# Minibinder contacts with a bacterial enoyl-CoA hydratase/isomerase

The target was a bacterial protein of the enoyl-CoA hydratase/isomerase family. Its site combined a hydrophobic surface with a rim rich in basic side chains.

Target sequence: MSEQQSFKTIEASLVEGGKVLRIVLAQPKANVLTSEMLGELHDALLAHRDDQHLRMVLLRGAGANFSFGASVPEHQRDQVRKMLGRFHDVVRDIATFPVPVAAAVEGRCLGGAFELVLAAHFVFAKIDAIFACPEIKLGVFPPVLAALGPKRMPAAVAERLLITGEEIDASMAATFGFVTGIVPKEGDAERATLDWYEKHLAPLSAFSLRQATAAAREGAGMAQALDATLRSIEQRYLERLVPSHDGNEGIEAFLGKRAPAWRDA

Starting 77-residue binder: MSDFSFLDAEDLENIDDDELETYLFYMFHYFKDRYDPDGDSFNYWDGLDEIDPDRLSPEDREHLEILLDARDRLLDR

This is the structural model for those sequences.
């Protein structure tokens, strides 16, 4: 029997007769991915990882947006190692989840939130949804976009988004398959996701879905992406960027309410 | 006409400072990228006041005013 956990920053419940785990990011009002929320996401996913009847996880944000990303203050030198560790653990939870994870995206899906959705299997986005990782503007960069982006979009697109911090919308994201379905502006991304689930996944064997989902991620090289590539990029972040002047200057300047003074070191 | 992705004034009054700073970072970049591509050394905390209001869509003008109000309240703390 699946249990209903009591969380402070997310809502987690079984729906569709116990066959879908519905998770809502519910830290009003921006759904910022704090260490507390990341811990609760990990706990919710872990609690249901072995549920043999589960066929899908559905992830959405409460309110008009998916999430405005990870906490900027938690990127400070004395906090960032712990924050990245918690964040990348949740990325691994999603990327290796035994049944498909689908994200229902409305509004903005920014920074670490975009990175989480890169790890999902399916994305249903309202036509005016926006994805971006503008971390380079703070002198830092999104390791998950670097590691997983080239698997979810053309490598040149992933490079551009990482290096410039530019936005893309749901229409562009659909052209290269990252967005599975575009939802009309007047539609409901969660409804569209559940309708797709009912048509395509609900009638299938949960056991066979688990095998197929694992095989798809194996075929995509996900283990190497997570165990080698992301770890190497984490090491670059923590061992080259964090000890540098500029790897902290953007964060410090922003939190100190001033313009950054880059030294190119 | 309506852009539900921006937080309204009530939302921004009831958000804690950590989340507000994160929200402000992303929305300052939205306005900078959209309306002021040519700045040399740009301080997001005071440079957005200089955007010509006639360049803003009606929705973005309203949203920028709300955003700058939230910025000012944070700076006064």
């Amino acid at each position: 029997m699946s249990e209903q956990q009591s969380f402070k920053t997310i809502e987690a419940s079984l729906v569709e007769g116990g066959k879908v785990l519905r998770i809502v990011l519910a830290q009003p009002k921006a759904n910022v991915l704090t260490s507390e929320m990341l811990g609760e996401l990990h706990d919710a996913l872990l609690a249901h990882r072995d549920d043999q009847h589960l066929r899908m996880v559905l992830l959405r944000g409460a309110g008009a947006n998916f999430s405005f990303g990870a906490s900027v203050p938690e990127h400070q030198r004395d906090q960032v190692r712990k924050m990245l560790g918690r964040f990348h653990d949740v990325v691994r939870d999603i990327a290796t989840f035994p049944v498909p994870v689908a994200a229902a995206v409305e509004g903005r899906c920014l920074g670490g939130a975009f990175e989480l959705v890169l790890a999902a299997h399916f994305v249903f986005a309202k036509i005016d949804a926006i994805f971006a990782c503008p971390e380079i503007k703070l002198g830092v960069f999104p390791p998950v976009l670097a590691a997983l982006g080239p698997k979810r979009m053309p490598a040149a697109v992933a490079e551009r988004l990482l290096i410039t911090g530019e936005e893309i919308d749901a229409s562009m994201a659909a052209t290269f398959g990252f967005v599975t379905g575009i939802v009309p502006k007047e539609g409901d991304a969660e409804r569209a996701t559940l309708d797709w689930y009912e048509k395509h996944l609900a009638p299938l064997s949960a056991f066979s879905l688990r095998q197929a989902t694992a095989a798809a991620r194996e075929g995509a090289g996900m283990a190497q992406a997570l165990d080698a590539t992301l770890r190497s990029i984490e090491q670059r972040y923590l061992e080259r960027l964090v000890p540098s002047h500029d790897g902290n200057e953007g964060i410090e300047a922003f939190l100190g309410k001033r313009a950054p003074a880059w030294r190119d070191a | 006409m309506s852009d539900f992705s921006f937080l309204d004034a009530e939302d921004l009054e009831n958000i804690d400072d950590d989340e507000l700073e994160t929200y402000l970072f992303y929305m300052f970049h939205y306005f900078k990228d959209r309306y002021d591509p040519d700045g040399d050394s740009f301080n997001y905390w005071d440079g957005l006041d200089e955007i010509d209001p006639d360049r803003l869509s009606p929705e973005d003008r309203e949203h920028l005013e709300i955003l700058l109000d939230a910025r000012d309240r944070l700076l006064d703390r």

All structures and binding effects here were computed, and none was measured in a laboratory.

The binder's second helix lay across target V32, F68, V72, L110, P134 and F254, with flanking loops reaching toward target R108 and K257. Each step mutated the incumbent, the best binder so far, and was compared with it.

## The N-terminal loop and the flanks of helix 2

Step 1 changed S to L at position 2, E to L at position 19 and Y to F at position 30. Binder E19 had rested against target Q27 and V32, while S2 grazed target K185 and Y30 grazed target R108 and E167. The variant was expected to be a far weaker binder. It could not be placed reliably, so contacts offered no explanation.

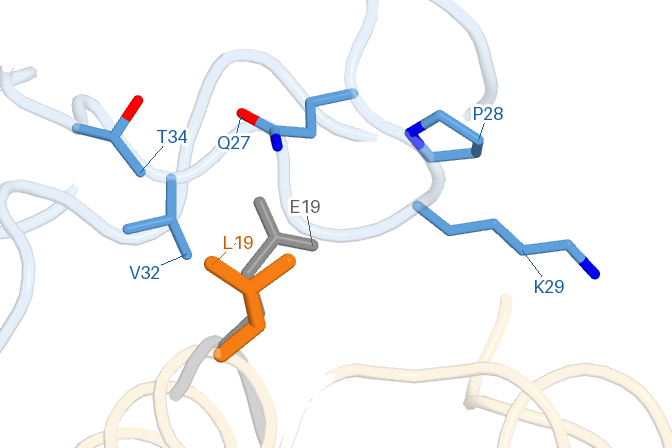
E to L at position 19 is shown near target Q27 and V32, with the old side chain gray, the new one orange and target residues blue. Throughout, dashed lines are the polar contacts of just the one model drawn; some don't hold up in repeat predictions, and the text doesn't count them.

Step 2 changed S to K at position 5, Y to L at 30, N to Y at 43 and Y to W at 44. Binder S5 had hydrogen-bonded to target N65 and R108, N43 met target R258 and A259, and the tyrosines made marginal contacts. A weaker binder was expected. Although W44 gained hydrophobic contacts, K5 lost the serine's hydrogen bonds and put a positive charge beside target R108, a plausible cost.

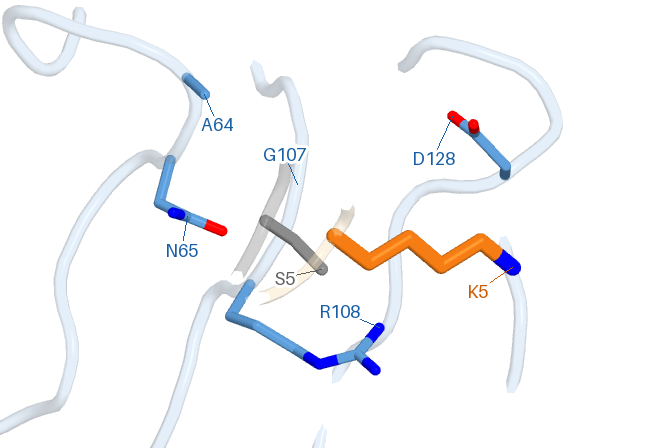
S to K at position 5 is shown near target N65 and R108.

Step 3 changed F to Y at position 4, Y to W at 23 and L to N at 74. The old residues had brushed target A64 and N65, lain against target F68 and met target K257, respectively. This variant was also expected to bind more weakly. Binder N74 hydrogen-bonded to target K257, but S5 lost its backbone bond to target N65 and M27 left target R108, possibly loosening that edge.

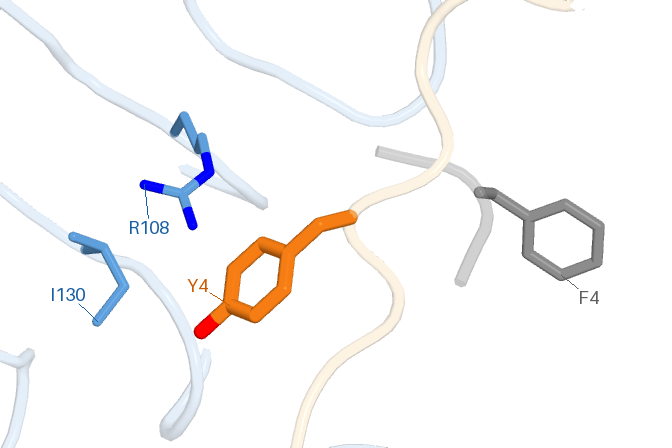
F to Y at position 4 is shown near target R108, with the old binder overlaid on the new pose.

Step 4 changed F to E at position 6, D to M at 18 and L to Y at 75. Binder F6 had grazed target R108, and L75 met target K257. Binder D18 had hydrogen-bonded to target S71, close to the like-charged E74. The prediction was a weaker binder. Binder E6 formed a salt bridge with target R108, perhaps outweighed by losing the position 18 hydrogen bond and binder F28's contact with target F254.

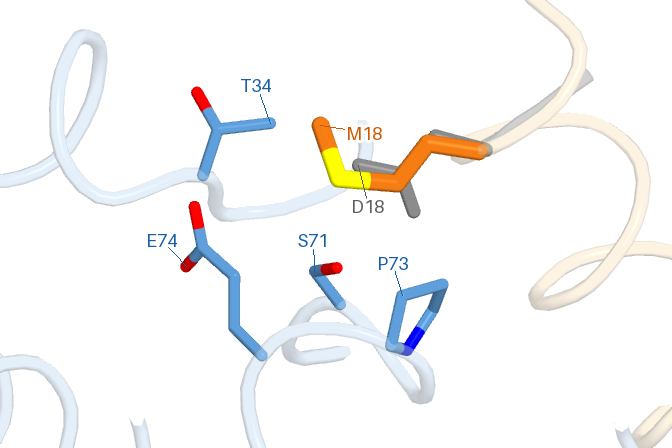
D to M at position 18 is shown near target S71, P73 and E74.

Step 5 changed D to E at position 3, I to V at 15, D to N at 18 and E to L at 19. Binder D3 had no steady partner, I15 skimmed target A30, and D18 and E19 lay by target S71 and V32, respectively. Weaker binding was again expected. Binder N18 and L19 largely kept their predecessors' contacts, while E3 paired with target K185 but approached target D128. That repulsion, and binder S5's lost bond to target R108, may have contributed.

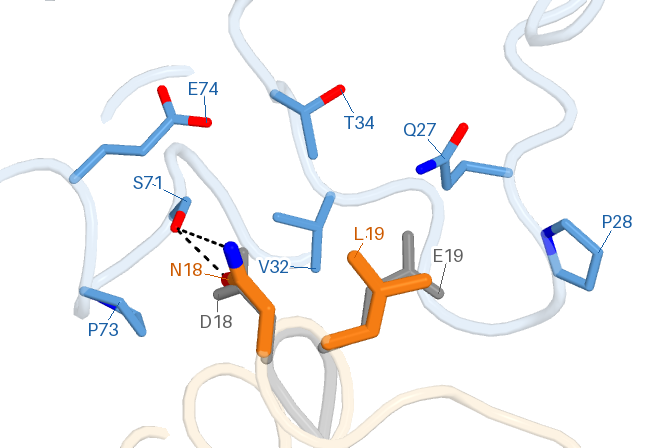
E to L at position 19 and D to N at 18 are shown near target V32, S71 and P73.

## The middle of helix 2 and the following loop

Step 6 changed S to N at position 5, E to L at 21, Y to H at 26 and F to R at 42. Binder S5 had bonded to target N65 and R108, and E21 formed a salt bridge with target K257. Binder Y26 had sat against target F68, L110 and P134, while F42 grazed target A259 and P260.

The variant was expected to be a stronger binder and became the incumbent. Binder L21 covered target F254, H26 kept the ring contacts and added a hydrogen bond to target F68's backbone, and R42 bonded to target P260's backbone. Nonpolar burial and the new bonds probably helped, though their shares could not be separated.

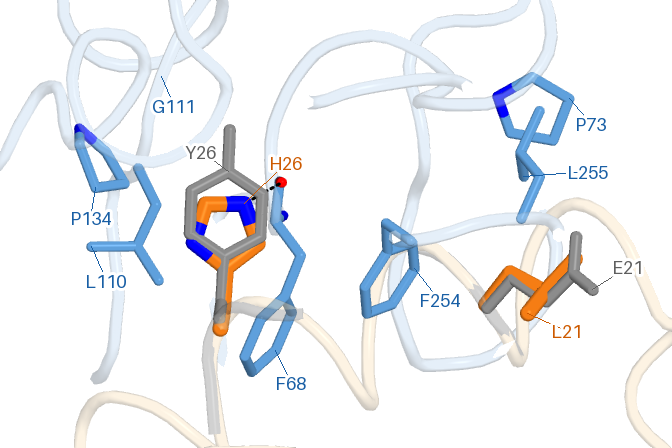
Y to H at position 26 and E to L at 21 are shown near target F68, L110 and F254.

Step 7 changed L to Y at position 21, F to A at 25 and D to E at 33. Binder L21 had touched target F254, F25 spanned target V72, P134, K137, L138 and F254, and D33 paired with target K137. A weaker binder was predicted. Although Y21 reached further, A25 retained only target F254 and E33 lost the salt bridge. Removing the central ring probably left a hydrophobic gap.

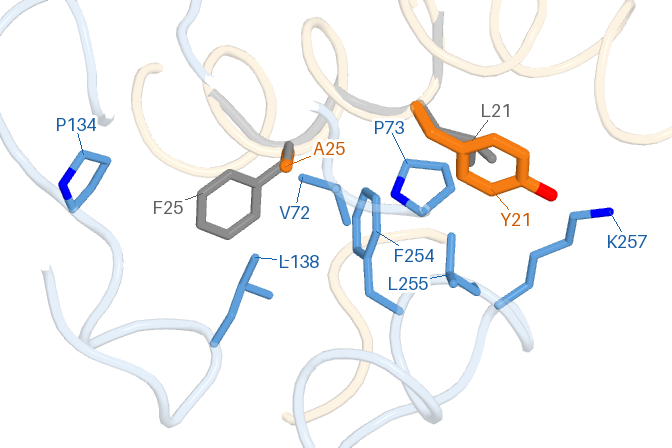
F to A at position 25 and L to Y at 21 are shown near target V72, L138 and F254.

Step 8 changed F to E at position 4, E to V at 19, Y to L at 44 and W to E at 45. Binder F4 had no steady partner, E19 met target V32, and Y44 and W45 met target F254, with W45 also bonding to its backbone. Expected binding was about unchanged, and the incumbent stayed. Binder E45 lost nearly all the tryptophan's contacts, but new ones, including E4 with target A64 and V19 with target Q27, may have compensated.

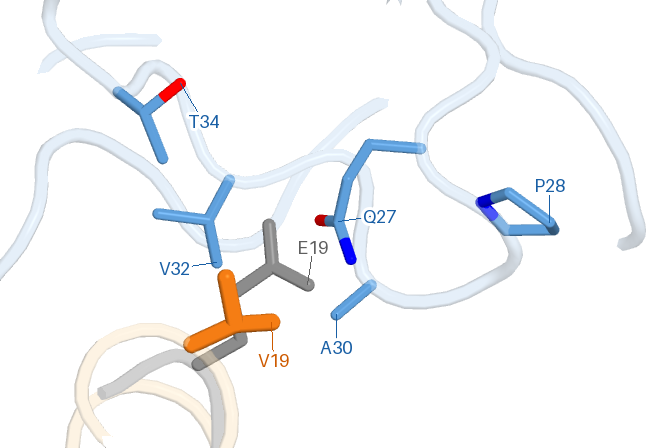
E to V at position 19 is shown near target Q27 and V32.

Step 9 changed N to S at position 5, R to G at 42 and L to F at 64. Binder N5 and R42 had bonded to target N65 and P260, respectively, while L64 had no steady contact. The variant was expected to be a comparable binder and was not kept. Binder S5 regained its bond to target R108 as G42 lost the one to target P260, possibly an even trade.

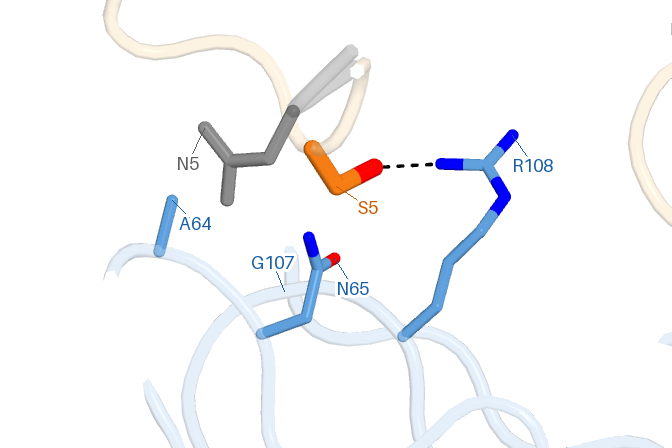
N to S at position 5 is shown near target N65 and R108.

## Helix 2 and the charged rim

Step 10 changed D to K at position 18, H to D at 29 and D to Q at 40. Binder D18 had touched target P73, H29 touched target K137, and D40 lacked a steady partner. A stronger binder was expected, and it replaced the incumbent. Binder D29 formed a salt bridge with target K137, the likeliest contributor, while K18 stayed against target P73 and may have better suited the nearby acidic E74.

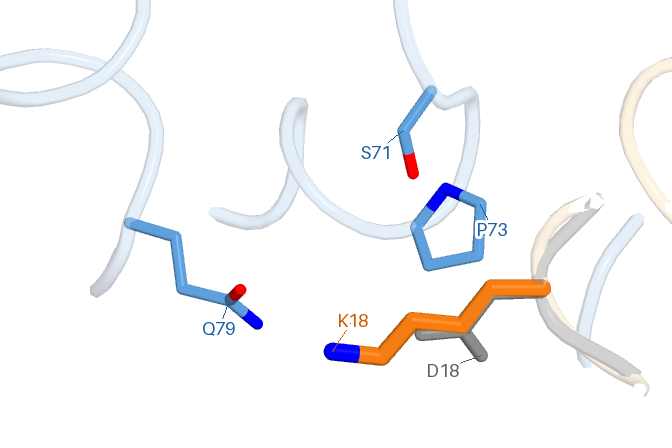
D to K at position 18 is shown near target S71 and P73.

Step 11 changed L to W at position 7, L to I at 21, R to D at 42 and L to Y at 74. The old residues had met target K29, F254, P260 and, marginally, K257, respectively. The result was expected to be a weaker binder. Binder W7, I21 and Y74 broadened their contacts, but D42 drew away from target P260 and N5 lost its bond to target N65. The bulky tryptophan may have displaced the N-terminal loop.

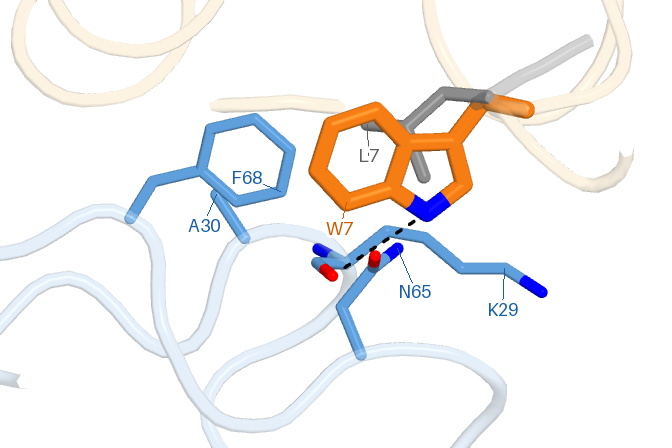
L to W at position 7 is shown near target K29, A30 and F68.

Step 12 changed Y to E at position 23, F to Y at 25, H to E at 26 and L to I at 74. Binder Y23, F25 and H26 had together covered the target's hydrophobic surface, while L74 grazed target K257. A much weaker binder was expected. No reliable complex emerged, but burying carboxylates and a hydroxyl there would plausibly be costly.

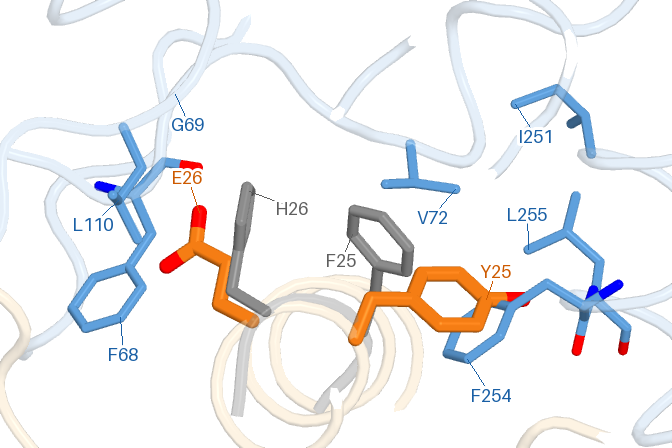
F to Y at position 25 and H to E at 26 are shown near target F68, V72 and L110, with the variant overlaid on the earlier pose.

Step 13 changed F to A at position 4, E to Q at 19 and N to T at 43. Binder F4 had skimmed target A64 and N65, E19 met target Q27 and V32, and N43 met target R258 and A259. The variant was predicted to be a weaker binder. Contacts did not explain this, since T43 kept its partners and Q19 added hydrogen bonds to the target backbone at N31 and V32.

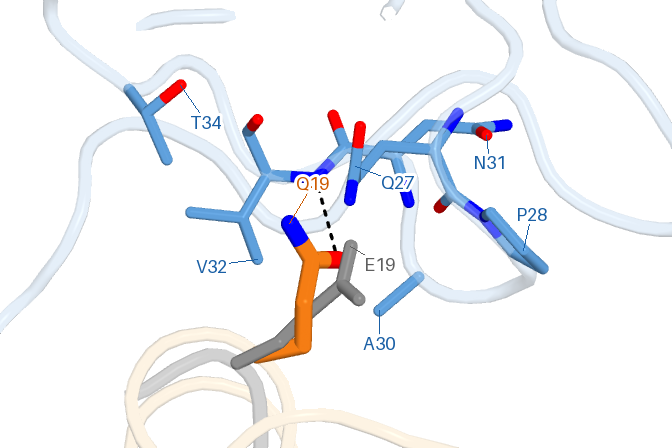
E to Q at position 19 is shown near target Q27, N31 and V32.

Step 14 changed F to N at position 4, D to S at 33 and R to E at 77. Binder F4 had skimmed target A64 and N65, D33 paired with target K137, and R77 had no steady contact. This variant was expected to be a stronger binder and was kept. Binder S33 hydrogen-bonded to target K137, and Y23 gained contact with target A30. With D29 already pairing with that lysine, a neutral partner may have sufficed.

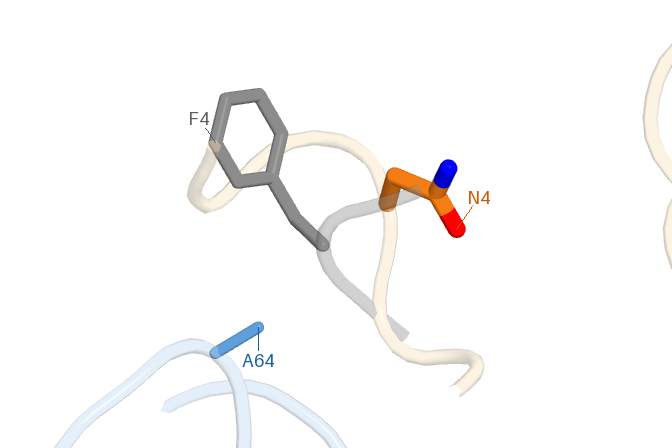
F to N at position 4 is shown near target A64.

## The whole interface

The best design combined steps 6, 10 and 14. It had a confidently modelled interface and was expected to be a far stronger binder than the start.

Final binder: MSDNNFLDAEDLENIDDKELLTYLFHMFDYFKSRYDPDGQSRNYWDGLDEIDPDRLSPEDREHLEILLDARDRLLDE

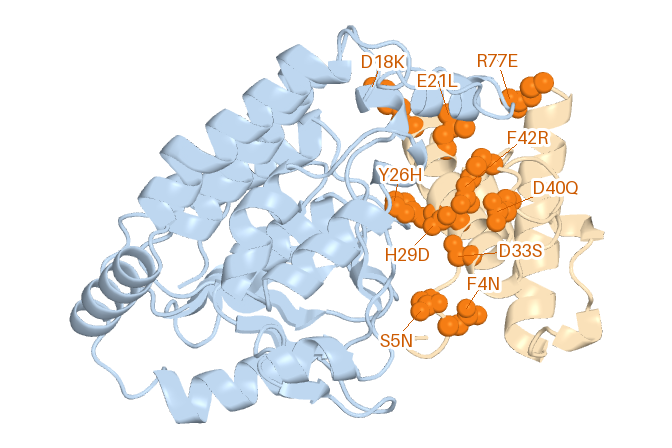
The final complex is shown with the target pale blue, the binder pale orange and side chains differing from the start as orange spheres.

Because mutations came in groups, preferences at single positions remained inferences. The predictions favored a core on binder helix 2, with L21 against target F254, Y23 against target F68, F25 across target V72, P134, L138 and F254, and H26 bonding to target F68's backbone. Around it they favored an acidic binder residue at 29 and a small polar one at 33 for target K137, and N or S at binder position 5 with its backbone bond to target N65 intact.

The predictions disfavored variants that shrank binder F25, put acids at 23 and 26, or placed lysine at 5 beside target R108. Larger aromatic residues at binder positions 7, 21 and 44 added contacts, but none of those variants was expected to be a stronger binder.